# Antibody recognition of a loop on small, acid-soluble spore protein H

An exposed loop presents a mixed chemical problem: a binder has to cover its nonpolar side chains without leaving its polar backbone buried and unpaired. On small, acid-soluble spore protein H from Bacillales, the site combined a proline, valine and methionine loop with an acidic helix end and a strand tyrosine. All structures and binding outcomes described here were computed, and none was measured in an assay.

Target sequence: MDTRRAQEIIDSPVMINVTHQGVPIYIKDVDPDRETATIYPMDDTGNEQEVDVNALIENAEQNRPH

Starting antibody Fv: VH: EVQLQESGAELVRPGTSVKMSCKAAGYTFTSYWIGWVKQRPGHGLEWIGDIYPESGRTNYNEKFKGKATLTADTSSSTAYMQLSSLTSEDSALYYCARIAKQPGGSFDYWGQGTLVTVSA VL: DIVMTQSPASLSASVGETVTITCRASENIISALTWYQQKQGKSPQLLVYNANNLAEGVPSRFSGSGSGTQFSLKINSLQPEDFGSYYCQHNYQLPVTFGTGTKLEIK

Predicted complex (target, then binder):
């Protein structure tokens, strides 16, 4: 996804399902200048990491058109 | 400090409508969803819907579609809920609450509630 | 809809005791679980978010745990101000739903 969509997900009134390398995650923050996001696994919320925003995949049931 | 101030108690007749307000202070009103929650004794808490004040976008619980209408006035930092075609089942305490971001979907600040009593 | 079921429905305990309240989701919600405390005559207040994170100002005697479909709220060394009702809520998808509630009363 791009940084605009990642920010929309952060501002969602519910969790939107997002995966990184097949692992469900929350998006904590987006850095639009670096095109990165800070994420953490839904089942391990203390394990933050910074990844390229384009490596984040929205779930098919909640996806937007490609 | 974040505050949500709801309008006062309403005593209304069946078949009428009521409009209640939720005035926000202490944060950027347009940047957070406002949710509405119904509470009746013995029935717990029910989510009615939410509104994003900046755009006016809404989500409704299917159970409340046609019953509740959510609006917002950004110039007064006030969210509104109108309930239509009132019956005794609508007698309840109604809360507005702000939806948190990070993770989204939790209600982090609540109004004091508006008591609606529908009586013939 | 995801159905949230709390147990027990009511619980009597003494000041100083440790209690555990459980919440079960009908579907996997990962960690998208929130706990609220509602004291009698007051609005609900955010207590725990994301299953195990304490909200601002919440005493450390509260702790949340669980993932998937089984979640718990533990209160160590109960204080007089802890009596009231507790609700879980999922924020995994629409519609968001609340648990059936647990009333914690003084013994």
């Amino acid at each position: 996804m791009d940084t605009r969509r990642a920010q929309e997900i952060i501002d969602s009134p519910v969790m939107i399902n997002v995966t990184h390398q097949g692992v469900p995650i929350y998006i904590k923050d987006v850095d639009p200048d670096r095109e990165t996001a800070t994420i953490y696994p839904m089942d391990d919320t203390g394990n933050e990491q910074e990844v390229d925003v384009n490596a984040l995949i929205e779930n098919a049931e909640q996806n937007r058109p490609h | 400090e974040v505050q949500l101030q709801e309008s006062g108690a309403e005593l209304v007749r069946p078949g009428t409508s009521v409009k209640m307000s939720c005035k926000a202070a202490g944060y950027t009103f347009t940047s957070y969803w406002i949710g509405w929650v119904k509470q009746r004794p013995g029935h717990g808490l029910e989510w009615i819907g939410d509104i994003y004040p900046e755009s006016g976008r809404t989500n409704y619980n299917e159970k409340f579609k046609g019953k509740a209408t959510l609006t917002a006035d950004t110039s007064s930092s006030t969210a509104y809920m109108q309930l239509s075609s009132l019956t005794s089942e609508d007698s309840a305490l109604y809360y507005c609450a702000r939806i948190a971001k990070q993770p989204g979907g939790s209600f982090d600040y609540w109004g004091q509630g508006t008591l609606v009593t529908v009586s013939a | 809809d995801i159905v949230m079921t709390q147990s027990p429905a009511s619980l009597s305990a003494s000041v100083g005791e440790t209690v555990t309240i459980t919440c079960r989701a009908s579907e996997n919600i990962i960690s998208a679980l929130t706990w609220y405390q509602q004291k009698q005559g007051k609005s609900p207040q955010l207590l725990v978010y994301n299953a195990n994170n304490l909200a601002e100002g919440v005493p450390s005697r509260f702790s949340g745990s669980g993932s998937g479909t089984q979640f718990s709220l533990k209160i160590n060394s109960l204080q007089p101000e802890d009596f009231g009702s507790y609700y879980c809520q999922h924020n995994y998808q629409l519609p968001v739903t609340f648990g059936t509630g647990t009333k914690l009363e003084i013994k």

Numbering is sequential along each chain, and antibody residues are labelled heavy or light. Each mutant was made from, and compared with, the template, meaning the best design at that point.

## Heavy position 33 and the light-chain face

The first mutant combined heavy W33V, Q102N and G104L. Heavy Trp33 had hydrogen-bonded to the backbone of target Asp11 and rested against Pro13, while heavy Gln102 met target Ile10 and heavy Gly104 grazed target Ser12 and Met15. The mutant ranked worse. It could not be placed reliably on the target, and no single replacement could be blamed.

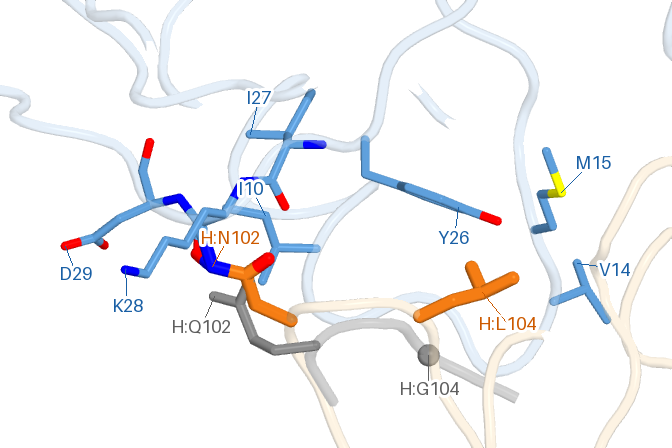
Heavy Q102N and G104L near target Ile10, Met15 and Tyr26, with old side chains gray, new ones orange and target residues blue. Only one of the repeated predictions is pictured each time, with dashes for its possible hydrogen bonds; the text counts only contacts that most of the models share.

Heavy W33E changed only the tryptophan that engaged target Asp11 and Pro13. It was predicted to diminish binding, and no dependable complex emerged. Glutamate lacks both the indole's flat face and its hydrogen-bond donor, and might also have been repelled by target Asp11.

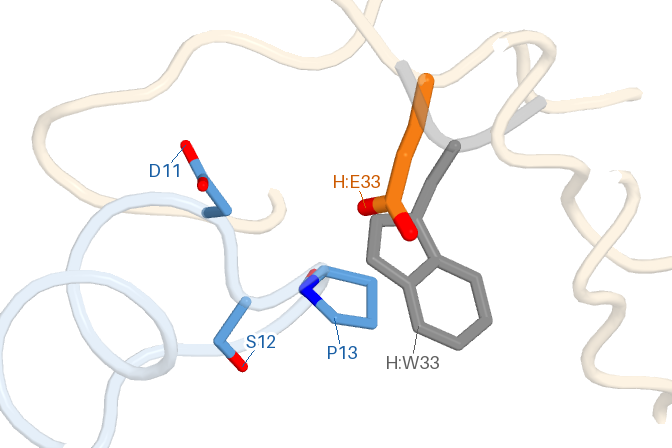
Heavy W33E beside target Asp11, Ser12 and Pro13.

Light Y92L replaced a tyrosine that lay against target Met15 and Asn17 and hydrogen-bonded to the latter. Predicted binding was essentially unchanged, and the template was kept. Leucine only brushed this region, and heavy Gln102 lost its packing against target Ile10, suggesting that these contacts were dispensable in this setting.

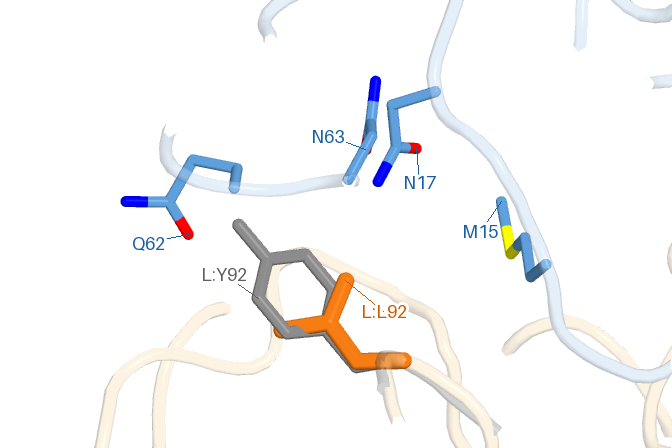
Light Y92L near target Met15 and Asn17, with the old binder overlaid on the new pose.

Light I30V, L94F and V96A altered, respectively, a contact with target Met42, a contact with target Val14 and a glancing touch on that same valine. The mutant ranked about the same and was not retained. Light Phe94 reached target Pro13, Val14 and His66, but light Val30 only skimmed target Asn17 and light Ala96 made no consistent contact. Gains and losses may have cancelled.

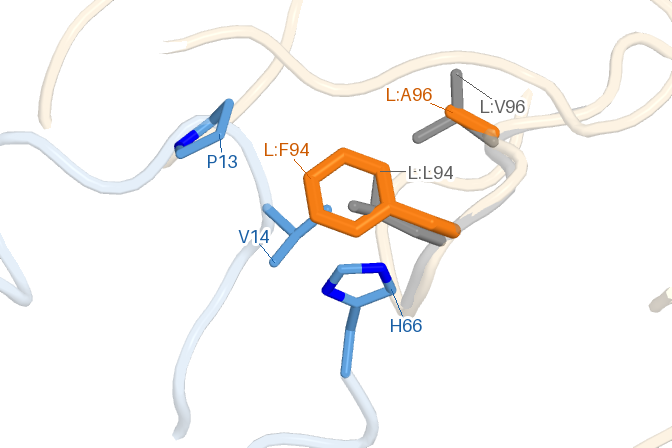
Light L94F and V96A near target Pro13, Val14 and His66, with the old binder overlaid on the new pose.

Light A32L, N50I and N91D came together. Light Ala32 had sat against target Met15, light Asn50 had packed against and hydrogen-bonded to target Tyr26, and light Asn91 had paired its backbone with that of target Met15. This mutant was expected to be a weaker binder. Its placement was uncertain, leaving crowding, a lost hydrogen bond and a buried charge as possible causes.

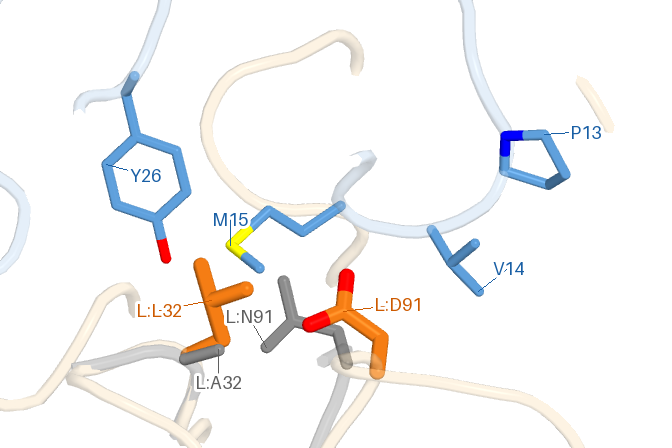
Light N91D and A32L near target Met15 and Tyr26, with the mutant overlaid on the earlier pose.

Light N91A alone shortened the residue whose backbone bonded to target Met15. The ranking barely moved, and the template stayed. Alanine kept the bond, as suits an interaction made by main-chain atoms.

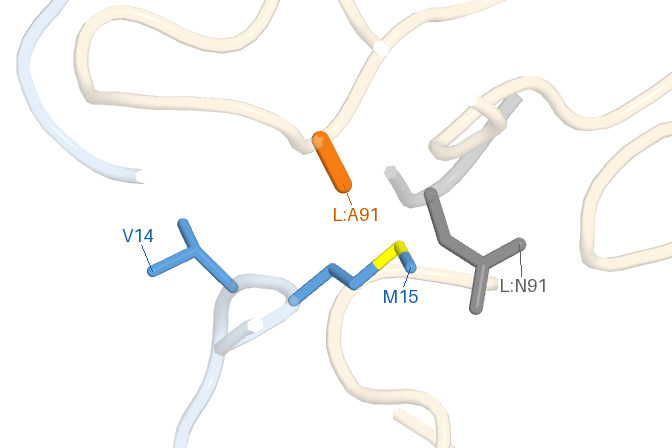
Light N91A beside target Val14 and Met15.

Heavy W33K and G105D were combined with light V96T. Beyond the tryptophan's contacts with target Asp11 and Pro13, the glycine had skirted target Ser12 to Val14, and the valine had grazed target Val14. The set was predicted to weaken binding and gave no reliable binding geometry. Loss of the indole was a plausible contributor, although the other replacements could also have mattered.

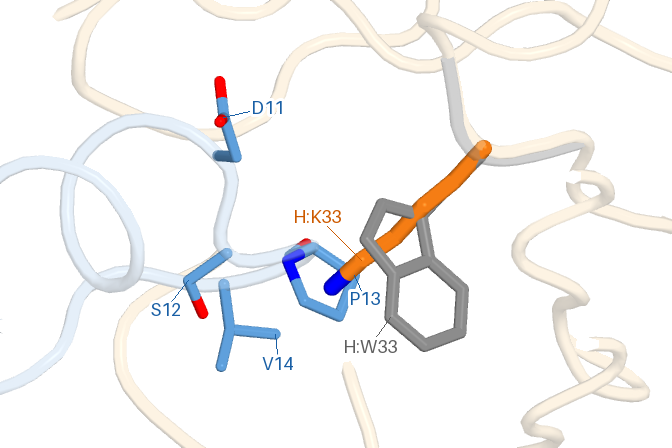
Heavy W33K near target Asp11 and Pro13, with the mutant overlaid on the earlier pose.

## CDR-H3 and CDR-L3 around the target loop

Heavy I99K replaced an isoleucine that lay against target Pro13. It was predicted to boost binding and became the template. Lysine preserved the packing and added a hydrogen bond to the proline's backbone, while light Asn50 gained contact with target Met15 and light Tyr92 with target Gln62. Its hydrocarbon stem and terminal amine probably suited a nonpolar ring beside an available carbonyl.

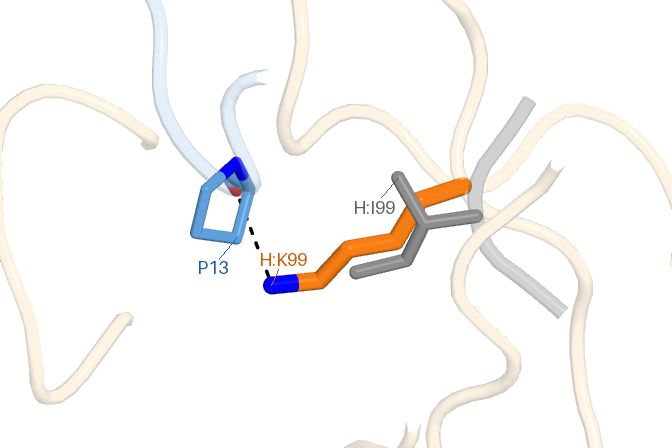
Heavy I99K beside target Pro13.

Heavy W33T and N59Q were introduced with light V96F. The tryptophan had engaged target Asp11 and Pro13, the asparagine had lightly touched target Pro13 and His66, and the valine had brushed target Val14. The mutant ranked far worse, with no trustworthy pose. Removing the indole again seemed costly, and the bulky phenylalanine may have added crowding.

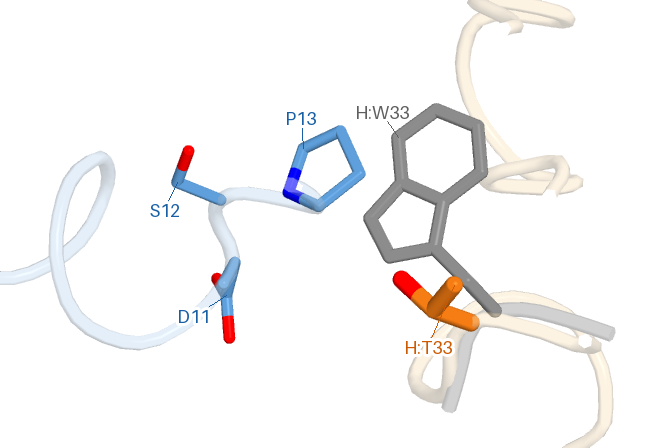
Heavy W33T beside target Asp11, Ser12 and Pro13.

Light L94Y exchanged the leucine resting on target Val14 for tyrosine. A weaker binder was expected. The ring covered both target Pro13 and Val14, but heavy Gln102 lost its packing against target Tyr26, as did light Tyr92 against target Gln62. The added bulk may have disturbed the fit elsewhere in this template.

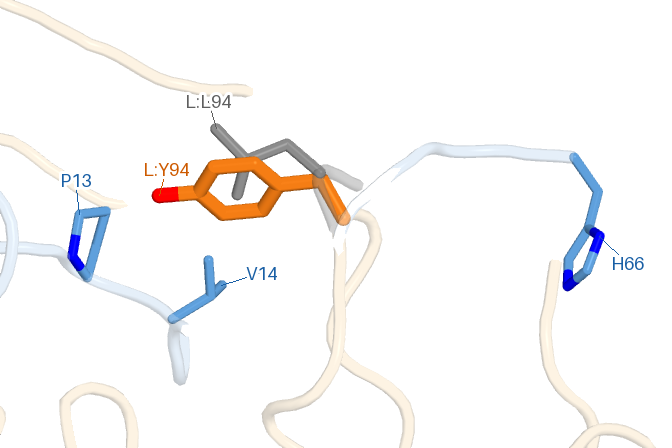
Light L94Y near target Pro13, Val14 and His66.

Heavy P103R accompanied light I30L and N50R. Heavy Pro103 and light Asn50 had both lain against target Met15 and Tyr26, with the asparagine hydrogen-bonded to the tyrosine, while light Ile30 now only grazed target Asn17 and Asn59. Binding was predicted to diminish sharply. No well-defined complex was obtained, perhaps because two long, positive side chains were directed at one largely nonpolar patch.

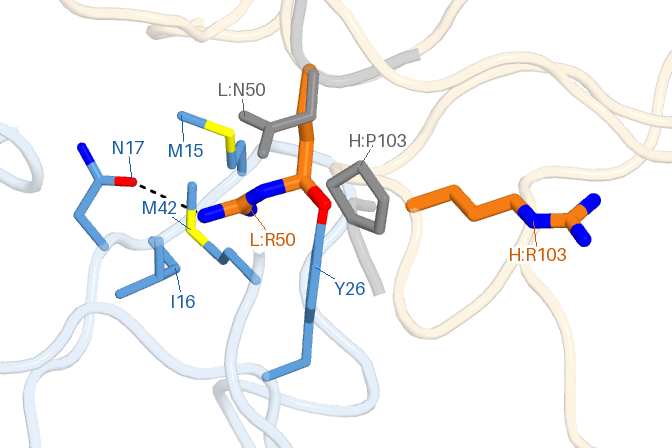
Light N50R and heavy P103R near target Met15, Tyr26 and Met42.

Heavy K99I, with light I30F and N91R, removed the lysine bonded to target Pro13 and changed the residues that skimmed target Asn17 and paired with the Met15 backbone. The combination ranked worse. Heavy Ile99 still met target Pro13, light Phe30 remained marginal, and light Arg91 bonded to the backbones of target Pro13 and Met15. However, target Met15 lost packing from heavy Pro103 and a backbone bond from heavy Gly104, for which the arginine apparently did not compensate.

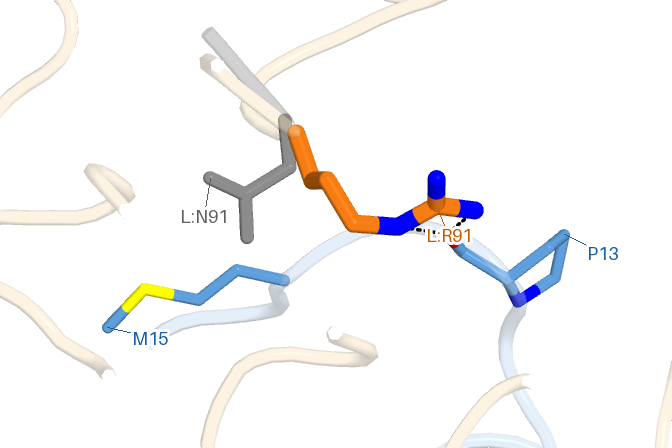
Light N91R beside target Pro13 and Met15.

## CDR-H2 and the neighbouring loops

Heavy D50E, Y52W and S55N altered a loosely engaged loop: the aspartate had grazed target Pro13, the tyrosine had grazed target Asp11, and the serine had made no lasting contact. The mutant was predicted to strengthen binding and became the template. Heavy Trp52 packed against target Asp11, and light Asn53 gained a hydrogen bond to the backbone of target Met42. Heavy Glu50 and Asn55 stayed peripheral, so the larger ring was a plausible contributor, although it was never tested alone.

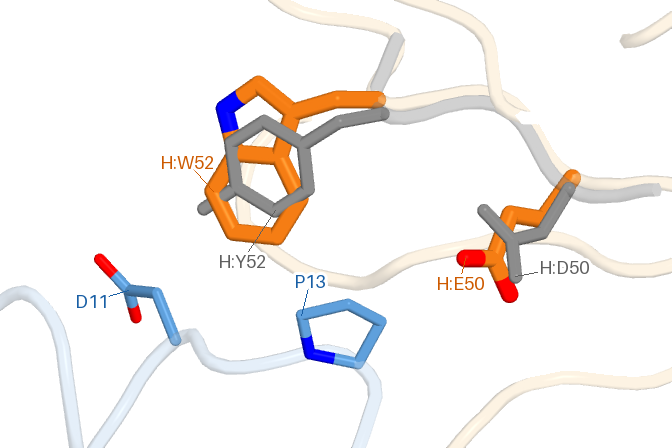
Heavy Y52W and D50E near target Asp11 and Pro13.

Heavy P53L was combined with light N91R and Y92F. The proline had made no consistent contact, the asparagine had paired with the target Met15 backbone, and the tyrosine had rested on target Gln62. This was expected to be a much weaker binder. The pose shifted, light Phe92 made only glancing contacts, and heavy Gln102 lost its packing against target Tyr26 and Ile27. Light Arg91 bonded to the target Pro13 backbone while heavy Lys99 switched to that of target Ser12, suggesting that the two cations competed for one carbonyl.

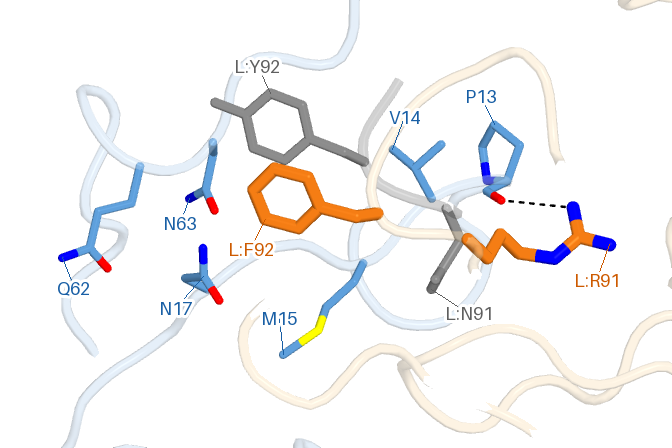
Light Y92F and N91R near target Pro13, Met15, Asn17 and Gln62.

Heavy E50I and Q102Y were joined by light A32I. Heavy Gln102 had contacted target Ile10, Tyr26 and Ile27 and hydrogen-bonded to the Ile27 backbone, while the glutamate brushed target Pro13 and the alanine met target Met15. The mutant ranked far worse. Both isoleucines packed against their predecessors' partners, but heavy Tyr102 lay against target Lys28 and Tyr40 instead. Heavy Gly104 and Gly105 lost backbone bonds to target Met15 and Pro13, respectively, so the added bulk may have unseated CDR-H3.

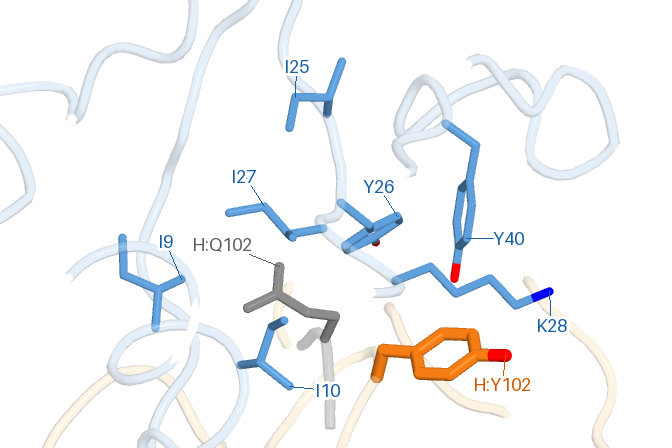
Heavy Q102Y near target Ile10, Ile27, Lys28 and Tyr40.

## The junction of the heavy and light chains

Light N91A was tested on this newer template, where the asparagine still paired with the target Met15 backbone. Here it was predicted to weaken binding. Alanine retained that bond and light Tyr49 gained contact with target Tyr26, but heavy Gln102 lost its own contact there, and heavy Gly104 and Gly105 lost their backbone bonds. The asparagine side chain may have supported this particular arrangement of CDR-H3.

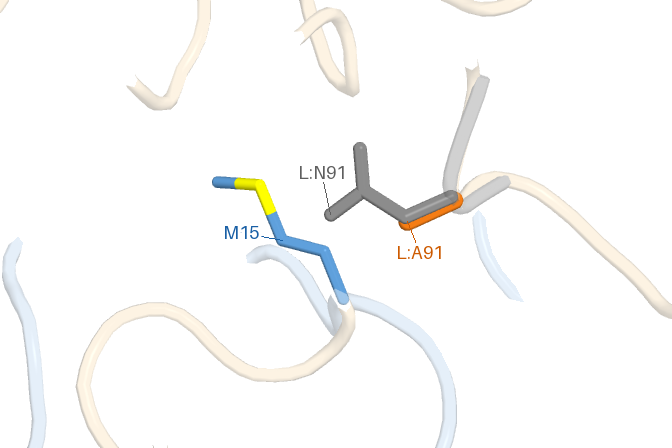
Light N91A beside target Met15.

Light L94Y was also revisited, again replacing the leucine against target Val14. Predicted binding diminished greatly. Tyrosine contacted target Val14 and His66, and heavy Glu50 closed on target Pro13, but packing was lost between heavy Gln102 and target Ile27 and between heavy Pro103 and target Met15. A disturbed CDR-H3 was plausible, though these changes did not readily explain so large an effect.

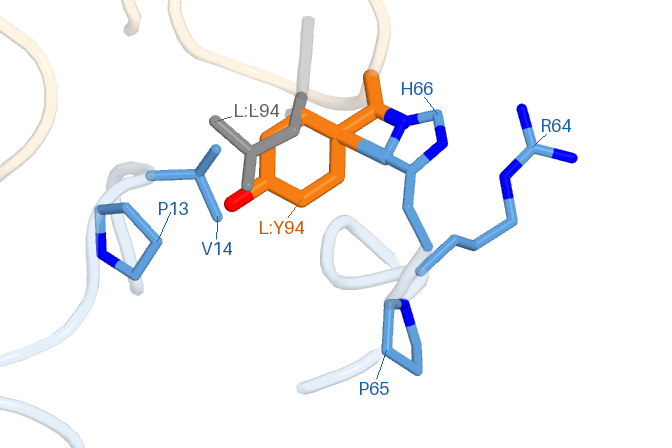
Light L94Y near target Pro13, Val14 and His66.

Heavy K99I was combined with light N91A and L94Y. The lysine had packed against and bonded to target Pro13, the asparagine had paired with the target Met15 backbone, and the leucine had covered target Val14. The mutant ranked better and became the template. The new residues kept these contacts, apart from the lysine's hydrogen bond, and the pose shifted. Heavy Glu50 gained packing against target Pro13, as did heavy Lys101 against target Asp11. Heavy Gln102 traded contacts with target Tyr26 and Ile27 for a backbone bond with target Ile10, and heavy Pro103 no longer packed against target Met15.

Each light replacement had ranked worse alone on the same template, and the heavy one reversed an earlier gain. The benefit therefore seemed to belong to the combination, perhaps because it allowed a closer seat on the target's helix end.

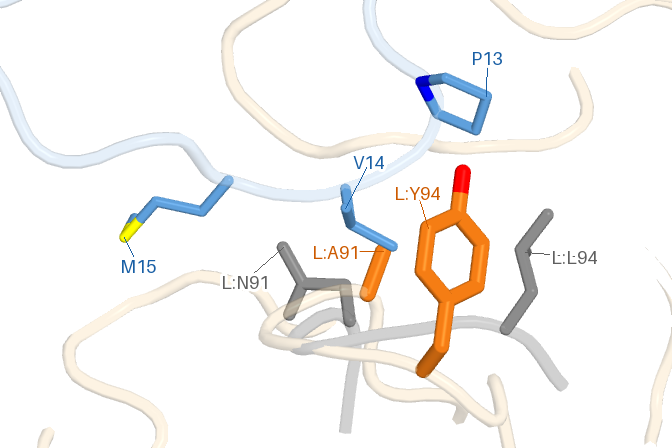
Light L94Y and N91A near target Pro13, Val14 and Met15.

## The whole interface

This mutant was the overall best and ranked far better than the starting antibody, with a confidently predicted interface. It carried heavy D50E, Y52W and S55N and light N91A and L94Y, with heavy position 99 restored to isoleucine.

Final design: VH: EVQLQESGAELVRPGTSVKMSCKAAGYTFTSYWIGWVKQRPGHGLEWIGEIWPENGRTNYNEKFKGKATLTADTSSSTAYMQLSSLTSEDSALYYCARIAKQPGGSFDYWGQGTLVTVSA VL: DIVMTQSPASLSASVGETVTITCRASENIISALTWYQQKQGKSPQLLVYNANNLAEGVPSRFSGSGSGTQFSLKINSLQPEDFGSYYCQHAYQYPVTFGTGTKLEIK

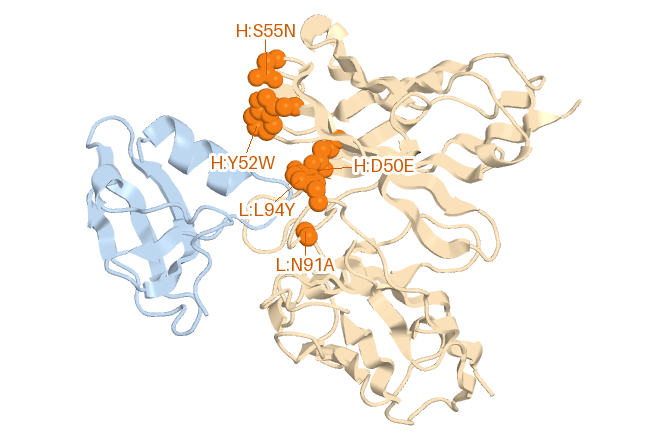
The final complex, with the target pale blue, the binder pale orange and side chains that differ from the start as orange spheres.

Around target Asp11 and Pro13, the predictions favored broad aromatic surfaces with well-placed polar partners. Heavy Trp33 supplied both packing and a hydrogen bond, and every mutant lacking it ranked worse. Heavy Trp52 and a salt bridge from heavy Lys101 engaged target Asp11, while heavy Glu50 and Ile99 covered target Pro13. Heavy Gln102 bonded to the target backbone at Ile10, Ser12 and Val14.

Along the rest of the site, the favored design surrounded target Met15 with light Ile30, Ala32 and Tyr92 and bonded to its backbone through a small residue at light position 91. Light Tyr94 covered target Val14. Target Tyr26 received packing from heavy Pro103 and hydrogen bonds from the short, polar light Ser31 and Asn50.

The predictions disfavored mutants with bulkier residues at heavy positions 102 to 105 or light position 32, or with charges at light positions 50 and 91, although these were tested only in combinations. Heavy 99 and light 91 and 94 were best chosen together: lysine suited asparagine and leucine, whereas isoleucine with alanine and tyrosine ranked highest.